The binder covers a largely nonpolar stretch of strands and loops on its target, a bacterial 4Fe-4S Mo/W bis-MGD-type domain-containing protein. A helix flanks this surface, and lysines and arginines line its rim. The binder is a helical miniprotein of 70 residues. All structures and binding effects described here are computed, not measured.

Target sequence: METRKFTCLGCPVGCSLTVYIENGEVEKVEGNQCNIGIDFAKQEVKDPRRKVATTVKIKNGVHPLLPVYTDAPFPKNLIFKLMDELRKIEVDAPVKMDDIILENALGTGVNIRASRSIRKNE

Starting design: QNYREEYLEYLKEVVDEFIPIAGRKSPEFTRIIKNEMIDELEKVVREGDDENRPDKYFDIFDRYLLRLIQ

Backbone model:
Amino acid sequence: METRKFTCLGCPVGCSLTVYIENGEVEKVEGNQCNIGIDFAKQEVKDPRRKVATTVKIKNGVHPLLPVYTDAPFPKNLIFKLMDELRKIEVDAPVKMDDIILENALGTGVNIRASRSIRKNE
Amino acid sequence: QNYREEYLEYLKEVVDEFIPIAGRKSPEFTRIIKNEMIDELEKVVREGDDENRPDKYFDIFDRYLLRLIQ
């Protein structure tokens, strides 16, 4: 039996949820004050998402690589494809923090943004 | 050139930004991943100029990302 704790994002109350998981399925949810918390927990377990941070190639920068991040949790089952897409990208310095490097990645509505500013080599 | 220490510090900072995606893993697993990544990155930095060096960095980050999302 796996136990996970979430803060429910489905309503303004923000319940602290304790979720009991067995065999990848939600068995029980505690701490919810309404059914929204139960649905939130089940969706989080069923549709796992991850914040992704990785790197892309940058040309003419003072540093050899540009760290990037997803601006929202990204579907776990698409992360391999995302890595394939990011390996094809080469950006040109300068880059500013939070610049969009890949918009609407794989049709998910999630953008890939620069984690840092990188100055151009002179 | 005299950039090896600055590069290593930069790469360690990038690894620290990378590791938060492991927040669903045990602290022990996270520490192991960080140490292994840093060890591999240090080796690439210390090998000197190599036109394939950027690809080596990206290969390292990709491999460890795949381990973290398991």

The binder's first helix lays Y7, Y10, L11 and V14 over the target segment from H63 to P67, and F18 and I21 over the segment from K51 to T54. Its E13 and E17 form salt bridges with target R116. On the binder's third helix, F58 and F61 meet the target strand around T55, while D62, L66 and I69 face the target helix that carries I79, F80, M83 and R87.

## F18Y in the first helix

F18Y is predicted to bind about as well as the starting design. Binder F18 rests against target A53 and T54, whereas the tyrosine lies against target P67 and S115 and hydrogen-bonds to the S115 backbone. Binder I21 also loses touch with target K51 and V52. The gains and losses may cancel, and the starting design remains the best so far.

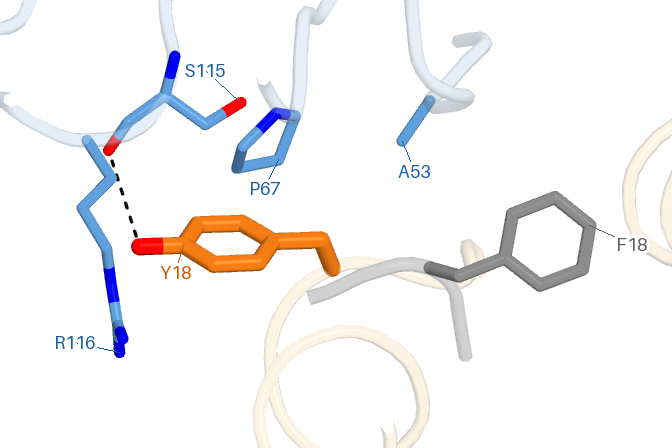
F18Y near target A53, P67, S115 and R116, with the old binder laid onto the new pose, the old side chain gray, the new one orange and target residues blue. Here and below, any dashes link polar atoms that lie close in one sampled model; the text goes by what most predictions agree on, which may be fewer bonds.

## I21Q in the first helix

The I21Q variant is classed as neutral in predicted affinity. The isoleucine lies across target K51, V52 and A53, but the polar glutamine finds no lasting partner. These nonpolar contacts therefore seem to contribute little.

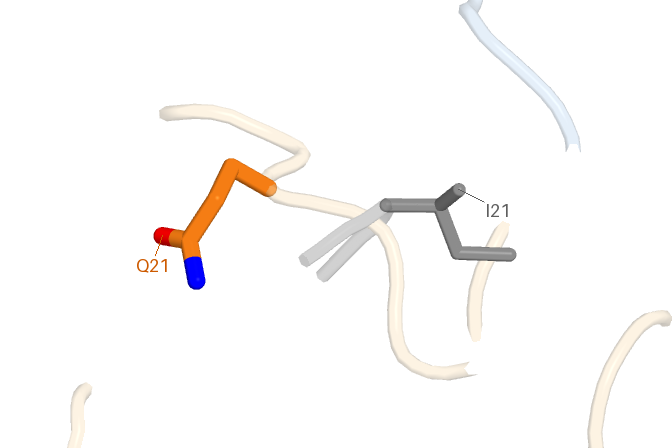
I21Q, with the old binder laid onto the new pose and no target residue near enough to draw.

## F61A in the third helix

With F61A, modelled affinity probably sinks below that of the best design so far. Binder F61 covers target T55, on a strand in the middle of the site. The alanine variant yields no reliable model of the complex, so its contacts cannot be compared. One plausible inference is that a methyl group leaves too much of the ring's space empty.

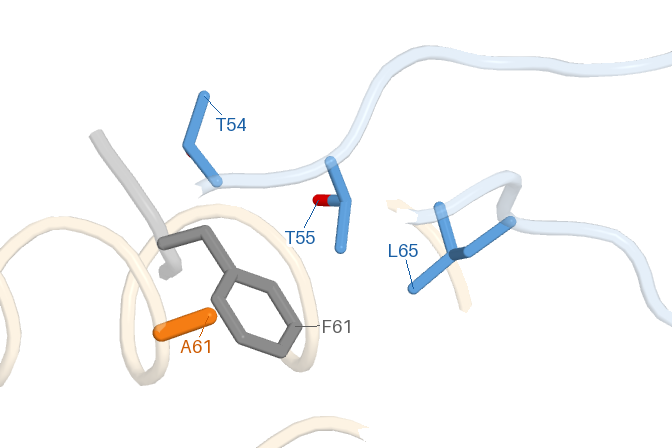
F61A beside target T54, T55 and L65.

## Y57F in the third helix

For Y57F, computed affinity shows no real departure from the best design so far. The tyrosine touches target P64 and L65, and phenylalanine keeps only L65. Elsewhere, binder R24 comes against target L9. The hydroxyl, which forms no hydrogen bond to the target, appears dispensable.

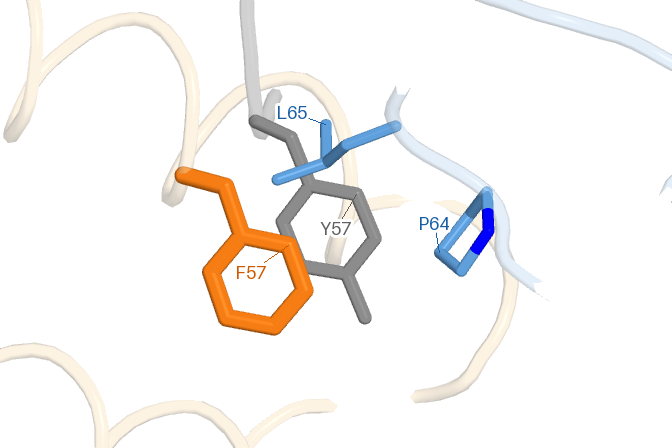
Y57F beside target P64 and L65.

## F18D in the first helix

Taken on its own, F18D appears binding-neutral in the prediction. The binder shifts on the surface, and in place of the ring's contacts with target A53 and T54, the aspartate meets target P67 and S115 and forms a salt bridge with R116. Binder I21 leaves target K51 and V52. Pairing with the basic rim may compensate for the lost nonpolar burial.

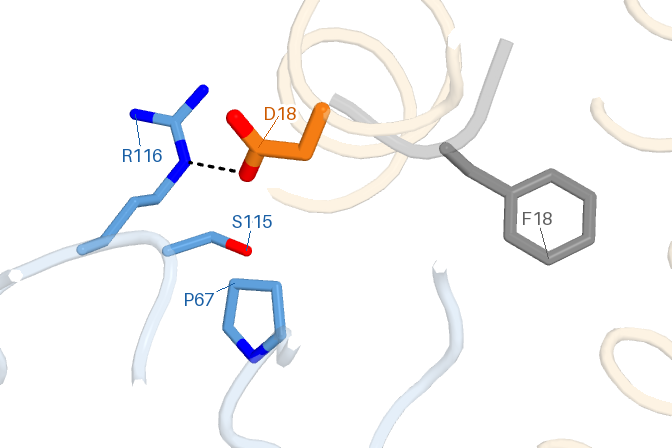
F18D near target P67, S115 and R116, with the old binder laid onto the new pose.

## F61Y in the third helix

Once F61Y is in the sequence, affinity is expected to be essentially unchanged. Tyrosine covers target T55 as phenylalanine does, and also reaches target L65. Unlike alanine, it preserves the bulk of the ring, and the added hydroxyl seems to be accommodated without benefit.

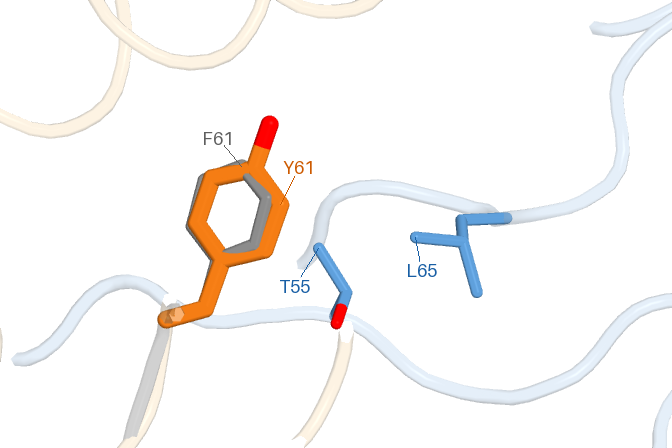
F61Y near target T55 and L65, with the old binder laid onto the new pose.

## E17Q in the first helix

Against the best design so far, E17Q is predicted to be roughly equivalent. Binder E17 forms a salt bridge with target R116, while the neutral glutamine only grazes target P67, S115 and R116. Surface ion pairs often yield little net energy because both charges must shed water, which may explain the tolerance.

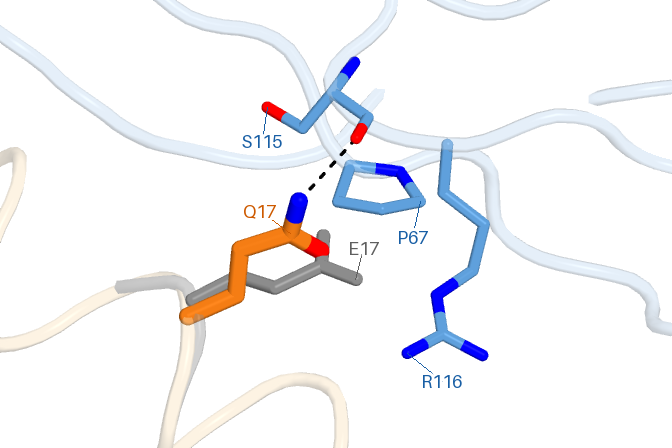
E17Q near target P67, S115 and R116, with the old binder laid onto the new pose.

## F58S in the third helix

The prediction classes F58S as affinity-neutral. Binder F58 spreads over target T55, V56, K57, L65 and R87, and serine replaces all of this with a hydrogen bond to T55. Meanwhile, binder P54 meets target K57 and binder F61 meets target L65. These neighbors may take over part of the ring's role, so a broad footprint need not make a residue essential.

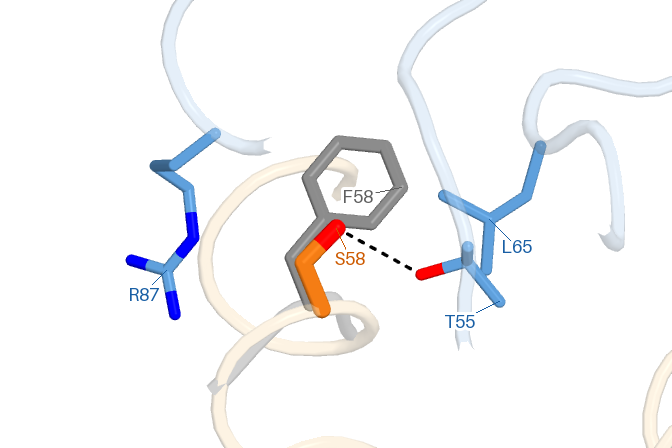
F58S near target T55, L65 and R87, with the old binder laid onto the new pose.

## R4K in the first helix

The R4K variant's modelled affinity probably stays level with the best design so far. Neither side chain engages the target persistently, and the positive charge is conserved. Far along the chain, binder I69 gains contact and a backbone hydrogen bond with target R50, without evident benefit.

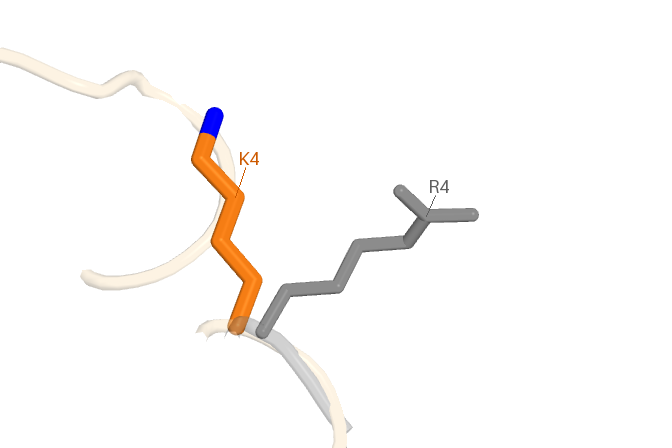
R4K, with the old binder laid onto the new pose and no target residue near enough to draw.

## Y64A in the third helix

Y64A brings no appreciable change in computed affinity from the best design so far. Binder position 64 has no stable partner on the target as either tyrosine or alanine, which probably explains why its ring can go. Binder P54 and I69 pick up contacts with target K57 and R50, respectively.

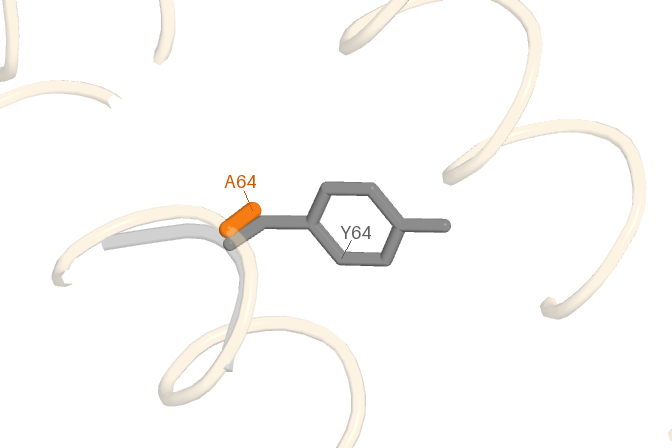
Y64A, with the old binder laid onto the new pose and no target residue near enough to draw.

## E13I in the first helix

By itself, E13I appears neutral for predicted binding. The glutamate's salt bridge to target R116 gives way to a glancing touch. Binder Y10 also loses R116 and binder I21 loses target K51 and V52, while binder R24 gains target L9. As with E17Q, the charge seems expendable, perhaps because the other glutamate remains.

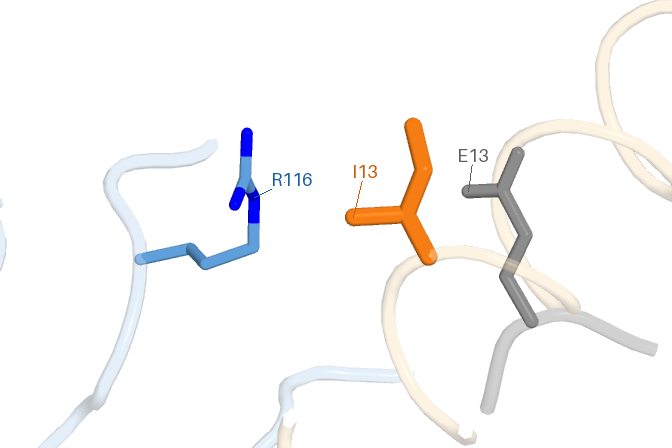
E13I beside target R116.

## I69W in the third helix

With I69W in place, affinity is expected to stay about the same. The isoleucine touches target I79, and the larger tryptophan adds target R50, V52 and K76, with a hydrogen bond to the K76 backbone. Binder L65 loses target V52, and binder P54 gains target K57. Extra surface at this edge seems to be worth little, possibly because it partly replaces a neighbor's contact.

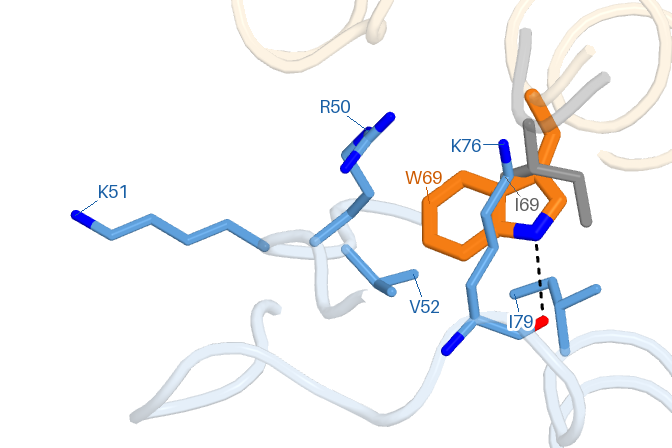
I69W among target R50, K51, V52, K76 and I79.

## F61Q in the third helix

F61Q and the best design so far are predicted to bind about equally. Glutamine still lies against target T55, as the ring does, and adds hydrogen bonds to target T54 and T55. Aromatic character thus appears unnecessary if the side chain is long enough to rest on the strand and can satisfy its polar groups.

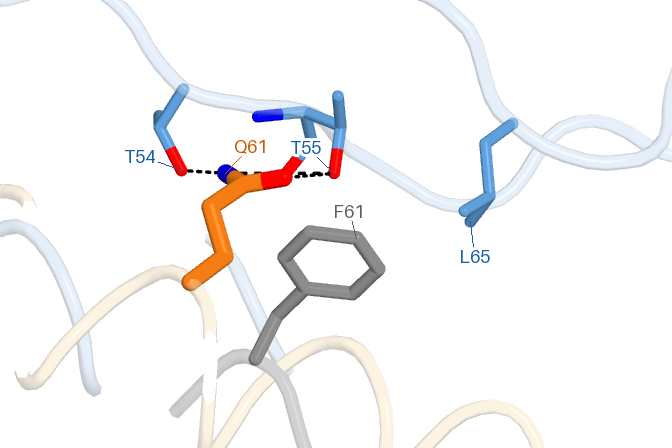
F61Q beside target T54, T55 and L65.

## Y10E in the first helix

Y10E is classed as affinity-reducing in the prediction. Binder Y10 nestles against target H63, L65 and R116 and hydrogen-bonds to the backbone of target L65. No trustworthy arrangement of the complex emerges with glutamate. Presumably it cannot replace the ring's broad face or the hydroxyl's hydrogen bond, even with an arginine nearby.

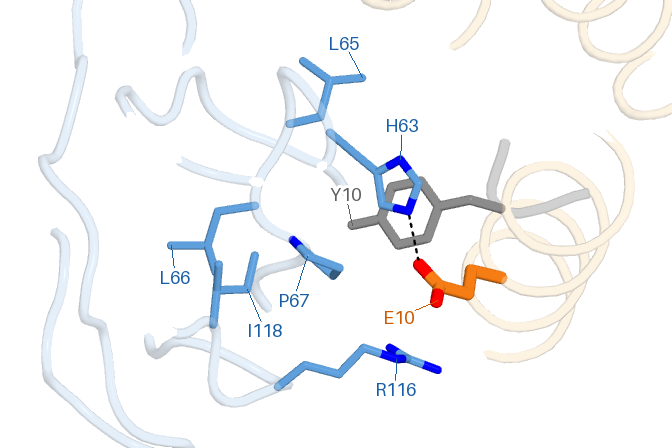
Y10E among target H63, L65, L66, P67, R116 and I118.

## V14F in the first helix

The V14F variant's modelled affinity probably falls below the best design so far. Valine fits against target L65 and P67. Phenylalanine keeps P67 but trades L65 for target A53, T54 and T55, while binder I21 loses target V52 and binder I69 gains target R50. Despite its wider reach, the ring may be too bulky for the helix to seat well.

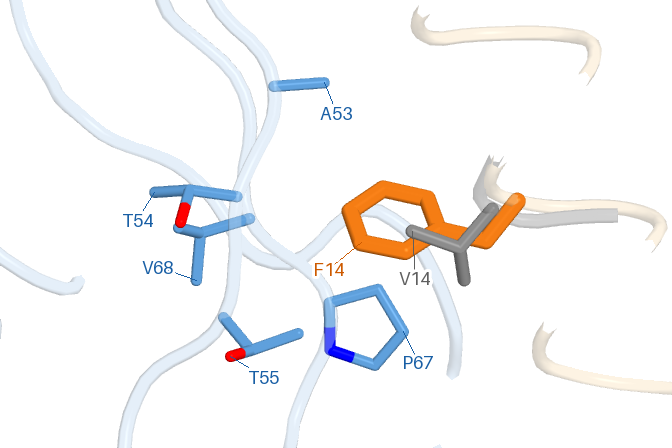
V14F near target A53, T54, T55, P67 and V68, with the old binder laid onto the new pose.

## Y7E in the first helix

For Y7E, computed affinity shows a large improvement over the best design so far. The tyrosine leans on target P64, which glutamate merely brushes, and binder I21 loses target V52. These contacts do not explain the gain, although added negative charge might suit the target's basic rim at longer range. Y7E is carried forward in the new best design so far.

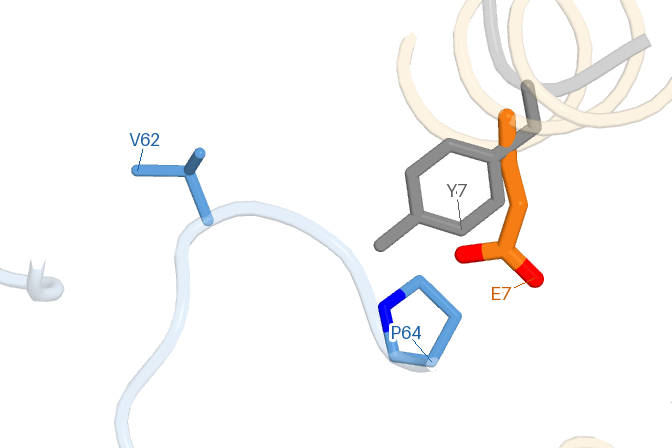
Y7E beside target V62 and P64.

## F61N in the third helix

Added to the Y7E design, F61N appears to disfavor predicted binding strongly. Asparagine hydrogen-bonds to target T55 but no longer covers it as phenylalanine does. Binder Y10 and V14 lose their packing against target L65, and binder D62 loses a hydrogen bond to target T54. Although the other mutations here were made without Y7E, together they suggest that reach matters: tyrosine and glutamine span the gap, while alanine and asparagine fall short. F61 stays.

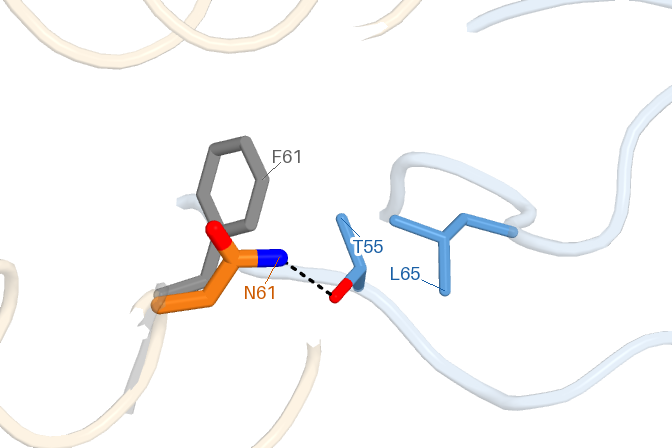
F61N beside target T55 and L65.

## Q70R at the C-terminus

Once Q70R joins Y7E, affinity is expected to remain much the same. The backbone of binder Q70 hydrogen-bonds to target K76, whereas the arginine only skims target R50 and K76. A chain end is often mobile, which may make both the lost bond and the nearby like charges inexpensive. The mutation is not kept.

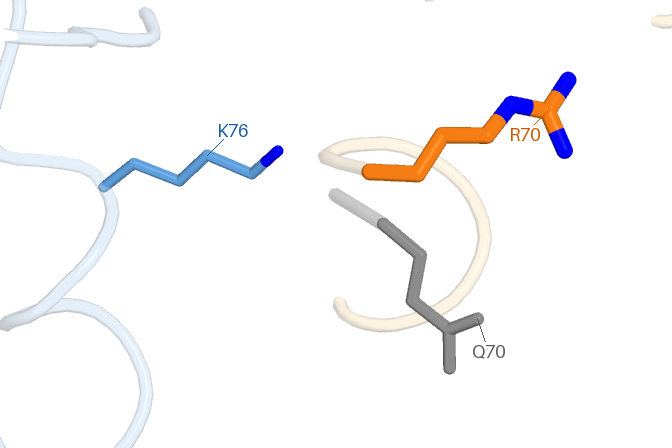
Q70R beside target K76.

## F18L in the first helix

Compared with the best design so far, the F18L variant is predicted to bind far more strongly. Leucine retains the ring's contacts with target A53 and T54 and adds target P67. The binder's C-terminal end also adjusts: its I69 moves from target I79 to V52, its Q70 meets target F80, and its L65 leaves target V52 and M83.

Tyrosine and aspartate, tested without Y7E, also reach target P67 but give up A53 and T54. A compact, branched, nonpolar side chain may therefore fit better by touching both strands at once. F18L is carried forward.

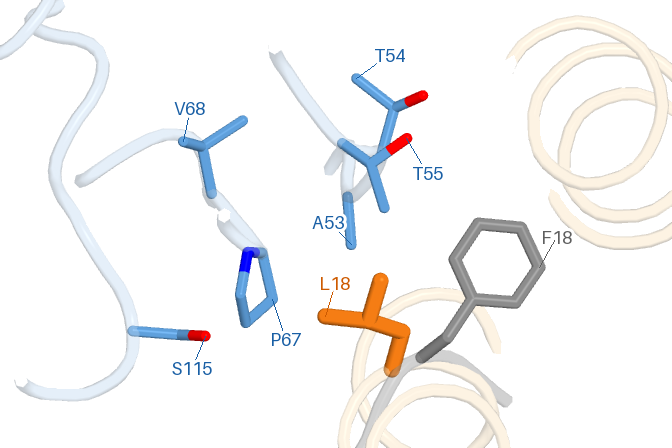
F18L among target A53, T54, T55, P67, V68 and S115.

## The best design overall

Y7E/F18L ranks highest, with a confidently modelled interface and far better predicted binding than the starting design.

Final sequence: QNYREEELEYLKEVVDELIPIAGRKSPEFTRIIKNEMIDELEKVVREGDDENRPDKYFDIFDRYLLRLIQ

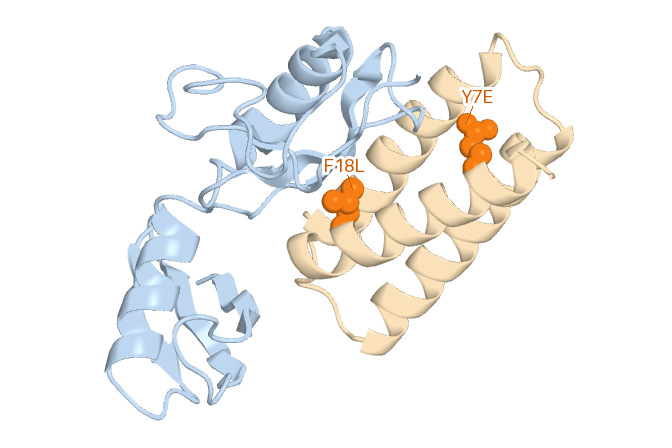
The whole final complex, with the target pale blue, the binder pale orange and the Y7E/F18L side chains as orange spheres.

## What this target wants from a binder

The predictions favor a close fit over target A53 to T55 and L65 to P67. On the binder's first helix, this means tyrosine at position 10 for packing and a hydrogen bond to the target backbone, a small nonpolar residue such as valine at 14, and leucine at 18. Binder position 61 needs enough reach to lie against target T55, which phenylalanine, tyrosine and glutamine supply. At binder position 7, glutamate is strongly favored over tyrosine, for uncertain reasons.

Binder E13 and E17 pair with target R116, though either alone can be replaced at little predicted cost. Binder positions 21, 57, 58, 69 and 70 also tolerate the mutations tried. Binder D62 pairs with target R87 and binder L66 covers target F80 and M83, but their importance is untested.

The predictions disfavor short side chains at binder position 61, glutamate at 10 and a bulky ring at 14. They give little reward for added contacts alone, and appear to prefer side chains sized to the space above the target's central strands.